Client: The target is a helix-turn-helix transcriptional regulator from Streptomyces.

Target sequence: MIVLVDHVLSQGTLTQMRRAVGGDGSKAVLVLDTLQDDEFHEIVNYGVSAVVWRHEATRSRLIQAVLAAARGDGDLPADLLGRLIRQMGTGAQPAVAGGSRSPAHGLTPREVEVMRLVAEGFGTAKIAVELCYSERTIKDVMYKLTARLHLRNRAHAVAYALREGYI

Starting binder: SNRERYEKLIEEAREAAKKGDERKLIEVLASFIELVAQHDEPSAVPYFRELDKIASAAGLSLVVVPFNSSQ

Predicted structure:
Amino acid sequence: MIVLVDHVLSQGTLTQMRRAVGGDGSKAVLVLDTLQDDEFHEIVNYGVSAVVWRHEATRSRLIQAVLAAARGDGDLPADLLGRLIRQMGTGAQPAVAGGSRSPAHGLTPREVEVMRLVAEGFGTAKIAVELCYSERTIKDVMYKLTARLHLRNRAHAVAYALREGYI
Amino acid sequence: SNRERYEKLIEEAREAAKKGDERKLIEVLASFIELVAQHDEPSAVPYFRELDKIASAAGLSLVVVPFNSSQ
């Protein structure tokens, strides 16, 4: 479990969250002043368990959030939950409604698993066996992530994953 | 300054970790975060790092990463 305290979801904090959650499956609790609507995909895709606003960060609220995260439960502020629901209701943010599918930025946990094996030199067939997918699924994952992130090839995707701290 | 309060909380965390009192350690962590959130003190960074060492050594998977990069 990782507890991250910041004013906003800064690049440094986001990198630490990605490494902890994506690496060993740590649960994340965020304590922030604000969270932008275009950052909601990070919450959903990495399974952030709880968010606490700094101005409401009393001892009892923090204990509740940490304990909820430890159980695998979600604990979001009512205003954040309302923003998420309103965003889904307007249809303006389809990615939030489907949240876990394909974020605009970064790698999903499944994409990170694939990229680790690519970085170890595994071919598509061996990756498929290791992760219990079809070769077609692995090729589709690689095609979609490279297209989405504007990466030119496999080596560029590995370099991106290393530079951004996914692997 | 809040230095004395941070140092007291670190001592409480060490005591809780020595006893294997996970619930008490979570309570100390929450008190620490409440203090930092209310006062927004950059000087709290070394105390977060010490608390992270104590929690990890006690077998807890709690990591506090206080970044203040948005200023």

Consultant: Every structure here, and every gain, loss or tie, is computed rather than measured.

Client: What does D40P do to the binder?

Consultant: It is predicted to be deleterious. In the starting design, D40 hydrogen-bonds to target H7 and forms a salt bridge with target R54. Proline can do neither, which may be why the variant has no reliably modelled placement.

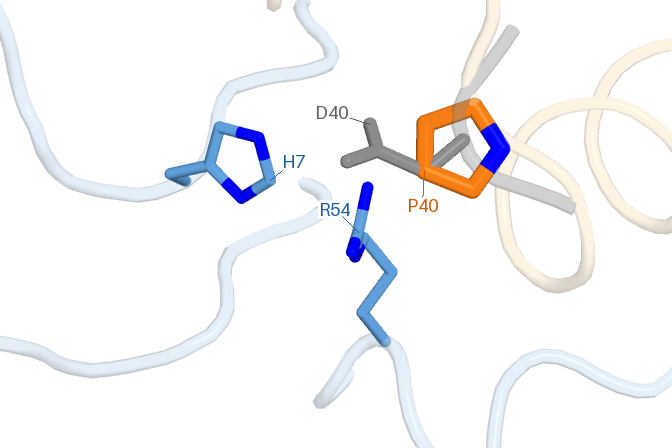
D40P is shown near target H7 and R54, with the old side chain gray, the new one orange and target residues blue. Dashes in these pictures mark polar contacts in a single prediction; some don't hold up in repeat predictions, and the text doesn't count them.

Client: And A30L with L62A?

Consultant: That ranks far worse, with no dependable pose. Binder A30 nestles against target R59, L62 and I63, where leucine may be too bulky. Binder L62 only grazes target M1, but its mutation could contribute too.

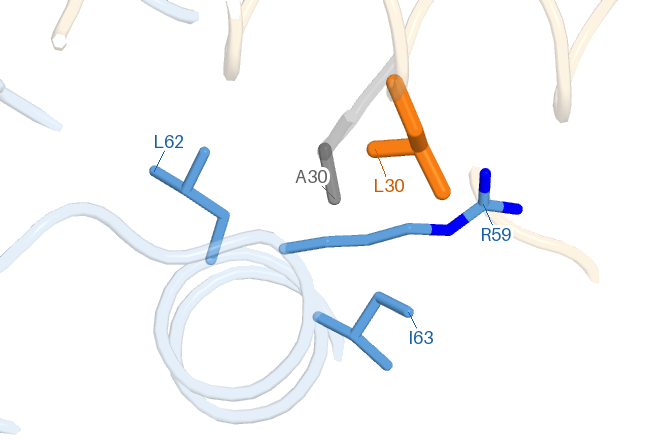
A30L is shown with target R59, L62 and I63.

Client: How about E34T and F67Y?

Consultant: The pair ranks lower, and its placement is uncertain. Binder E34 lies against target T58 and R59 and hydrogen-bonds to the R59 backbone, a reach threonine may lack. Binder F67 has no consistent contact to lose.

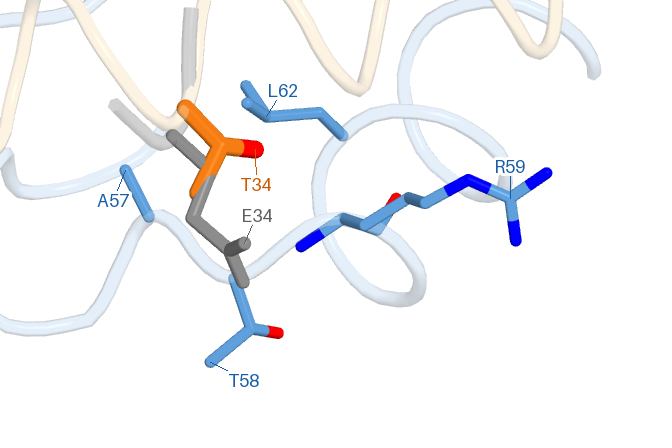
E34T is shown with target A57, T58, R59 and L62.

Client: What about P42V, V45A and L62P together?

Consultant: They come out behind in the prediction, without a trustworthy pose. Binder positions 42 and 45, in the third helix, make no lasting target contact. Proline at binder 62 might distort the loop leading into the strand, though the cause is unresolved.

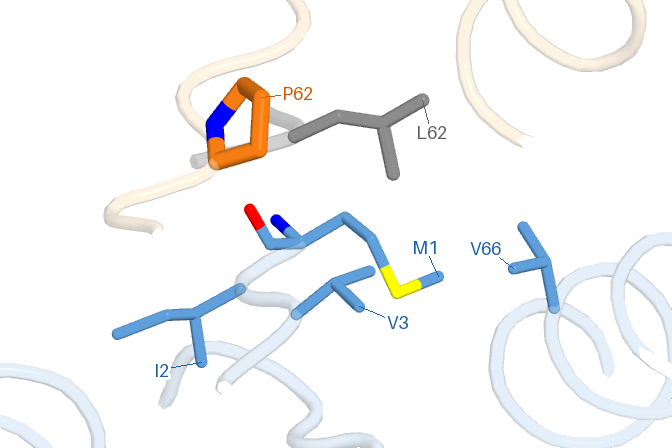
L62P is shown with target M1, I2, V3 and V66.

Client: What happens with H39Y and V63K?

Consultant: This variant ranks better and becomes the current lead. Like the valine, binder K63 rests against target I2 and pairs backbones with V3, but it adds a backbone hydrogen bond to M1. Longer strand pairing may help, although Y39, a loop residue without regular target contact, could also matter.

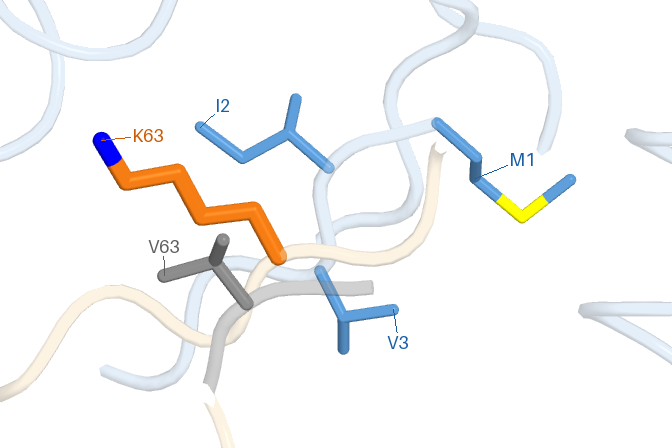
V63K is shown with target M1, I2 and V3.

Client: Suppose we add L29F and D40E.

Consultant: The result is expected to be a weaker binder. E40 keeps the bonds to target H7 and R54, while F29 loses the leucine's faint touch on target V3. Binder I26 also loses target V66, and binder I33 loses target V5 and V31, suggesting that the second helix sits less snugly.

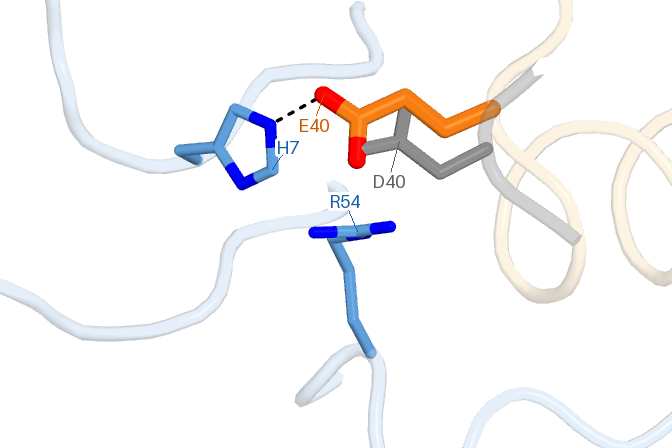
D40E is shown with target H7 and R54.

Client: And S61D with P66Y?

Consultant: Together they are predicted to be beneficial, making this the current lead. D61 still hydrogen-bonds to the backbone of target M1, and Y66 meets target V5, which the proline did not. Binder F67 gains a backbone bond to V5 and contacts target G12 and T13, though binder A30 loses target L62. Removing proline plausibly lets the strand pair further, but neither mutation appears alone.

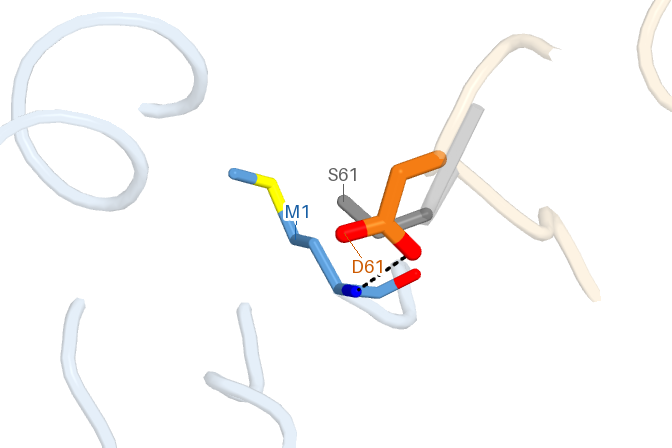
S61D is shown with target M1.

Client: How do E27Q, E34P and Y66F fare?

Consultant: They rank much lower. Q27 keeps target I63 but gives up the salt bridge to target R59. P34 trades target T58 and R59, hydrogen bond included, for target L62, and proline may disrupt the helix. F66 still touches target V5, so the changes around R59 are the likelier cause.

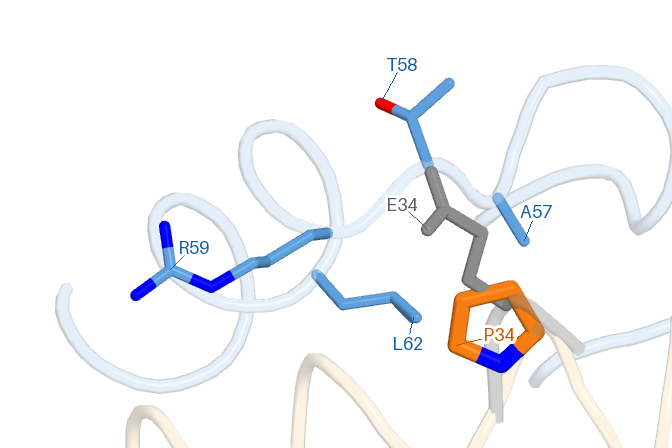
E34P is shown with target A57, T58, R59 and L62.

Client: What of K63W and Q71N?

Consultant: That variant ranks worse. W63 preserves the backbone bonds to target M1 and V3 and the contact with I2, while binder position 71 stays unengaged. The contacts do not explain the drop.

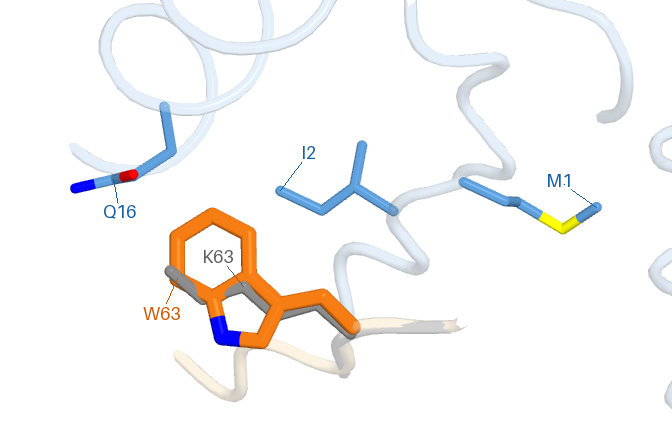
K63W is shown with target M1, I2 and Q16.

Client: And A30R with K63F?

Consultant: They come out far behind in the prediction, with no credible pose. Arginine would put bulk and positive charge beside target R59, where binder A30 fits closely. F63 may contribute, since both variants with an aromatic residue there fall behind.

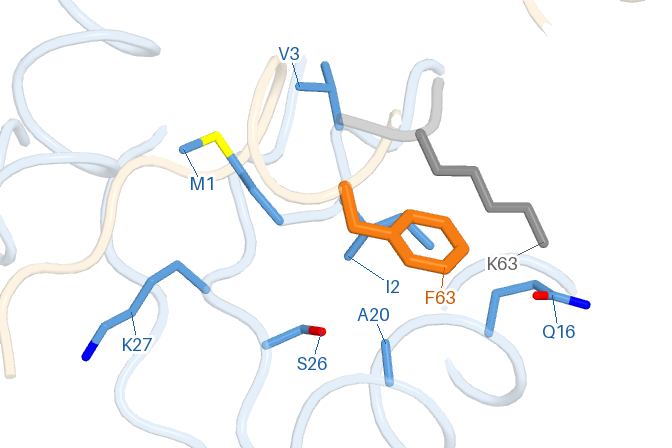
K63F, laid onto the earlier design's pose, is shown with target M1, I2, V3, Q16, A20, S26 and K27.

Client: What does L29A do alone?

Consultant: It ranks higher and becomes the current lead. Neither side chain holds a target contact here, but neighboring binder A30 regains target L62. A smaller residue may let the helix settle closer, consistent with the setback for the variant containing F29.

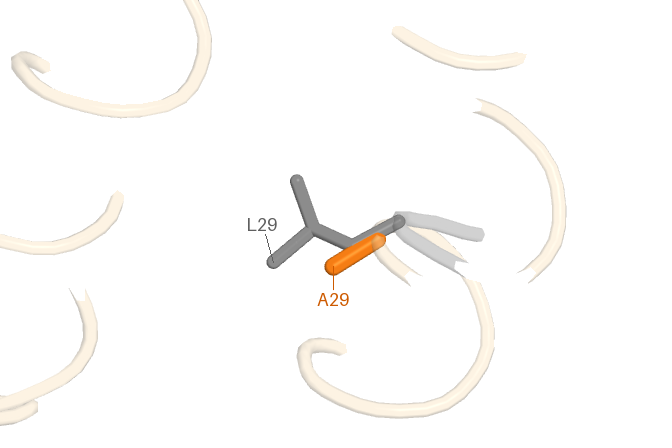
L29A is shown, with no target residue close enough to draw.

Client: How about E34I with L62M?

Consultant: The combination is predicted to be strongly deleterious. I34 touches target T58, R59 and L62 but cannot make glutamate's hydrogen bond to the R59 backbone. Binder M62 only brushes target M1 and V66, whereas the leucine sat against M1. Binder A30 loses target I63, and new contacts from binder I26 and S69 apparently do not compensate.

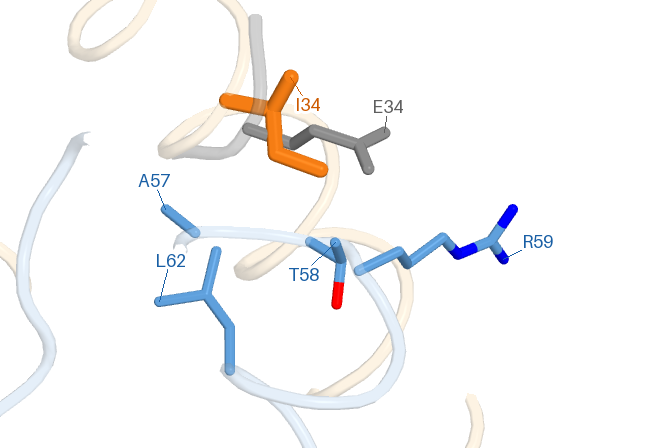
E34I is shown with target A57, T58, R59 and L62.

Client: And I26R?

Consultant: It is expected to be a weaker binder. Isoleucine covers target V66, while arginine merely skims target L67. Binder R23 also loses L67, and binder A30 loses target L62. This hydrophobic patch seems to suit a nonpolar partner.

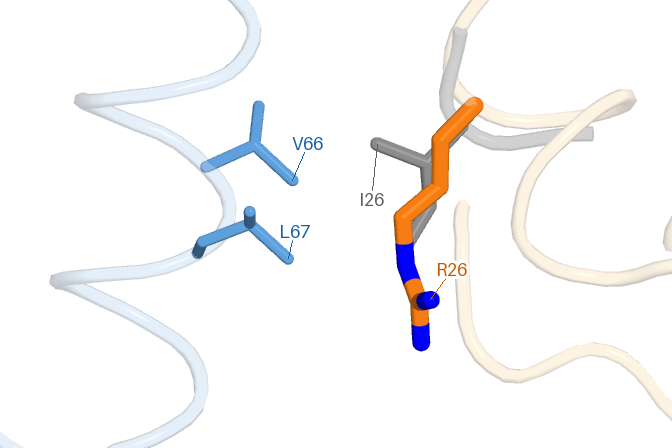
I26R is shown with target V66 and L67.

Client: What about V36A?

Consultant: That is predicted to be neutral, so the current lead stays. Binder position 36 hydrogen-bonds to target R54 through its backbone, which alanine does equally well. Binder R23 loses target L67 without evident cost.

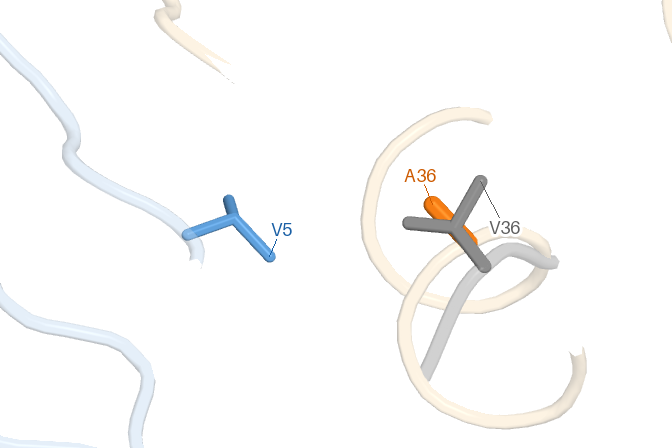
V36A is shown with target V5.

Client: What do Q38K, D52N and N68P do?

Consultant: They come out ahead in the prediction and give us a new current lead. Binder positions 38 and 52 make no sustained target contact before or after. P68 now grazes target H7, and binder D61 gains packing against target M1. Altered charge or a stiffer tail might help, but these small contact changes settle little.

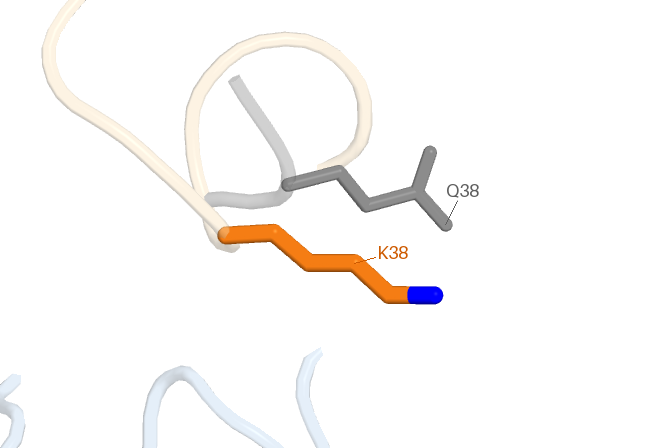
Q38K is shown, with no target residue close enough to draw.

Client: And S69N?

Consultant: It ranks about the same and is not kept. Either residue in the binder's tail only just reaches target H7, and binder D61 loses its packing on target M1.

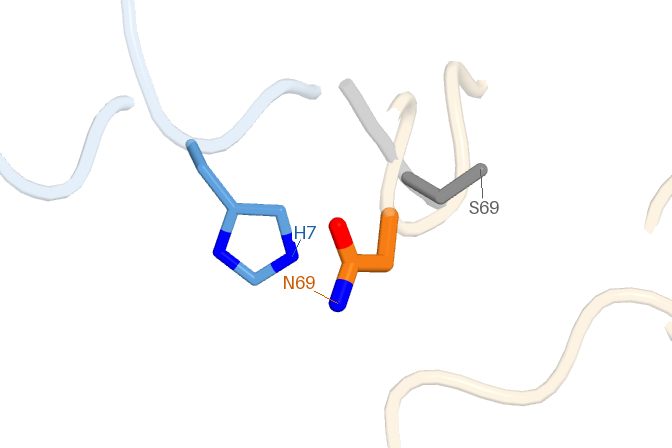
S69N is shown with target H7.

Client: What if F32M accompanies S69N?

Consultant: The prediction is again essentially unchanged, and so is the current lead. Binder position 32 remains out of contact. N69 now leans on target H7, while binder D61 and L62 stop packing against target M1, perhaps an even trade.

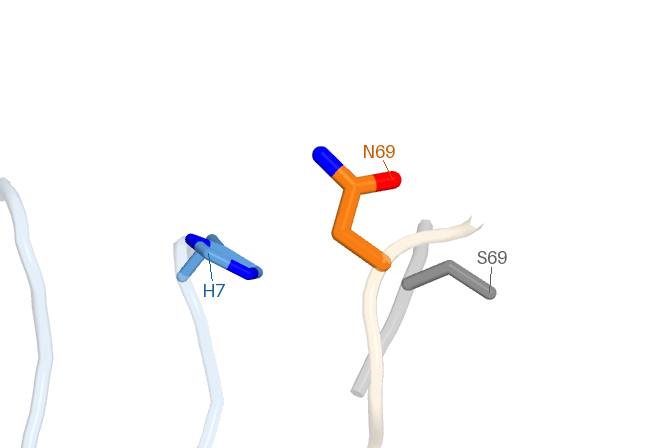
S69N is shown in the double mutant with target H7.

Client: Which design is best overall?

Consultant: The one carrying L29A, Q38K, H39Y, D52N, S61D, V63K, P66Y and N68P. It ranks far better than the start, with a confidently predicted interface.

Final binder: SNRERYEKLIEEAREAAKKGDERKLIEVAASFIELVAKYDEPSAVPYFRELNKIASAAGLDLKVVYFPSSQ

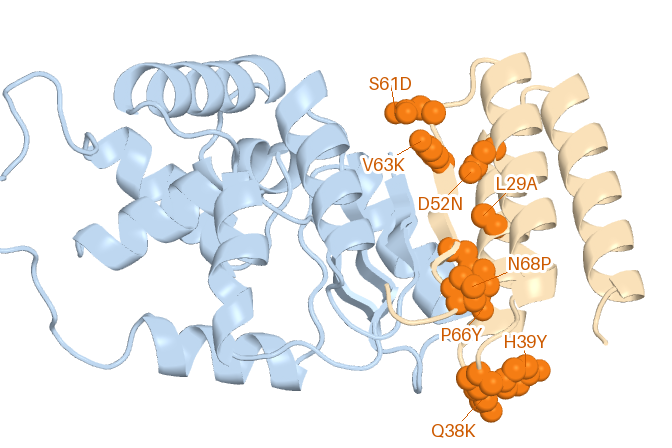
The final complex shows the target in pale blue, the binder in pale orange and side chains that differ from the start as orange spheres.

Client: So what does this target want from a binder?

Consultant: The predictions favor a helix and a strand working together. On the binder's helix, they favor nonpolar I26 against target V66, nonpolar I33 against target V5, V31 and L62, and small residues at 29 and 30. Binder E27, S31 and E34 supply acidic or polar partners for target R59, and binder D40 hydrogen-bonds to target H7.

Along the strand, binder K63, V65 and F67 pair backbones with target M1, V3 and V5, while binder Y66 covers V5 with an aromatic ring.

Avoid arginine at binder 26 and proline at 40. With less certainty, because those mutations come in groups, avoid bulk at 29 or 30, replacing the glutamates at 27 and 34, aromatics at 63 and proline at 62 or 66.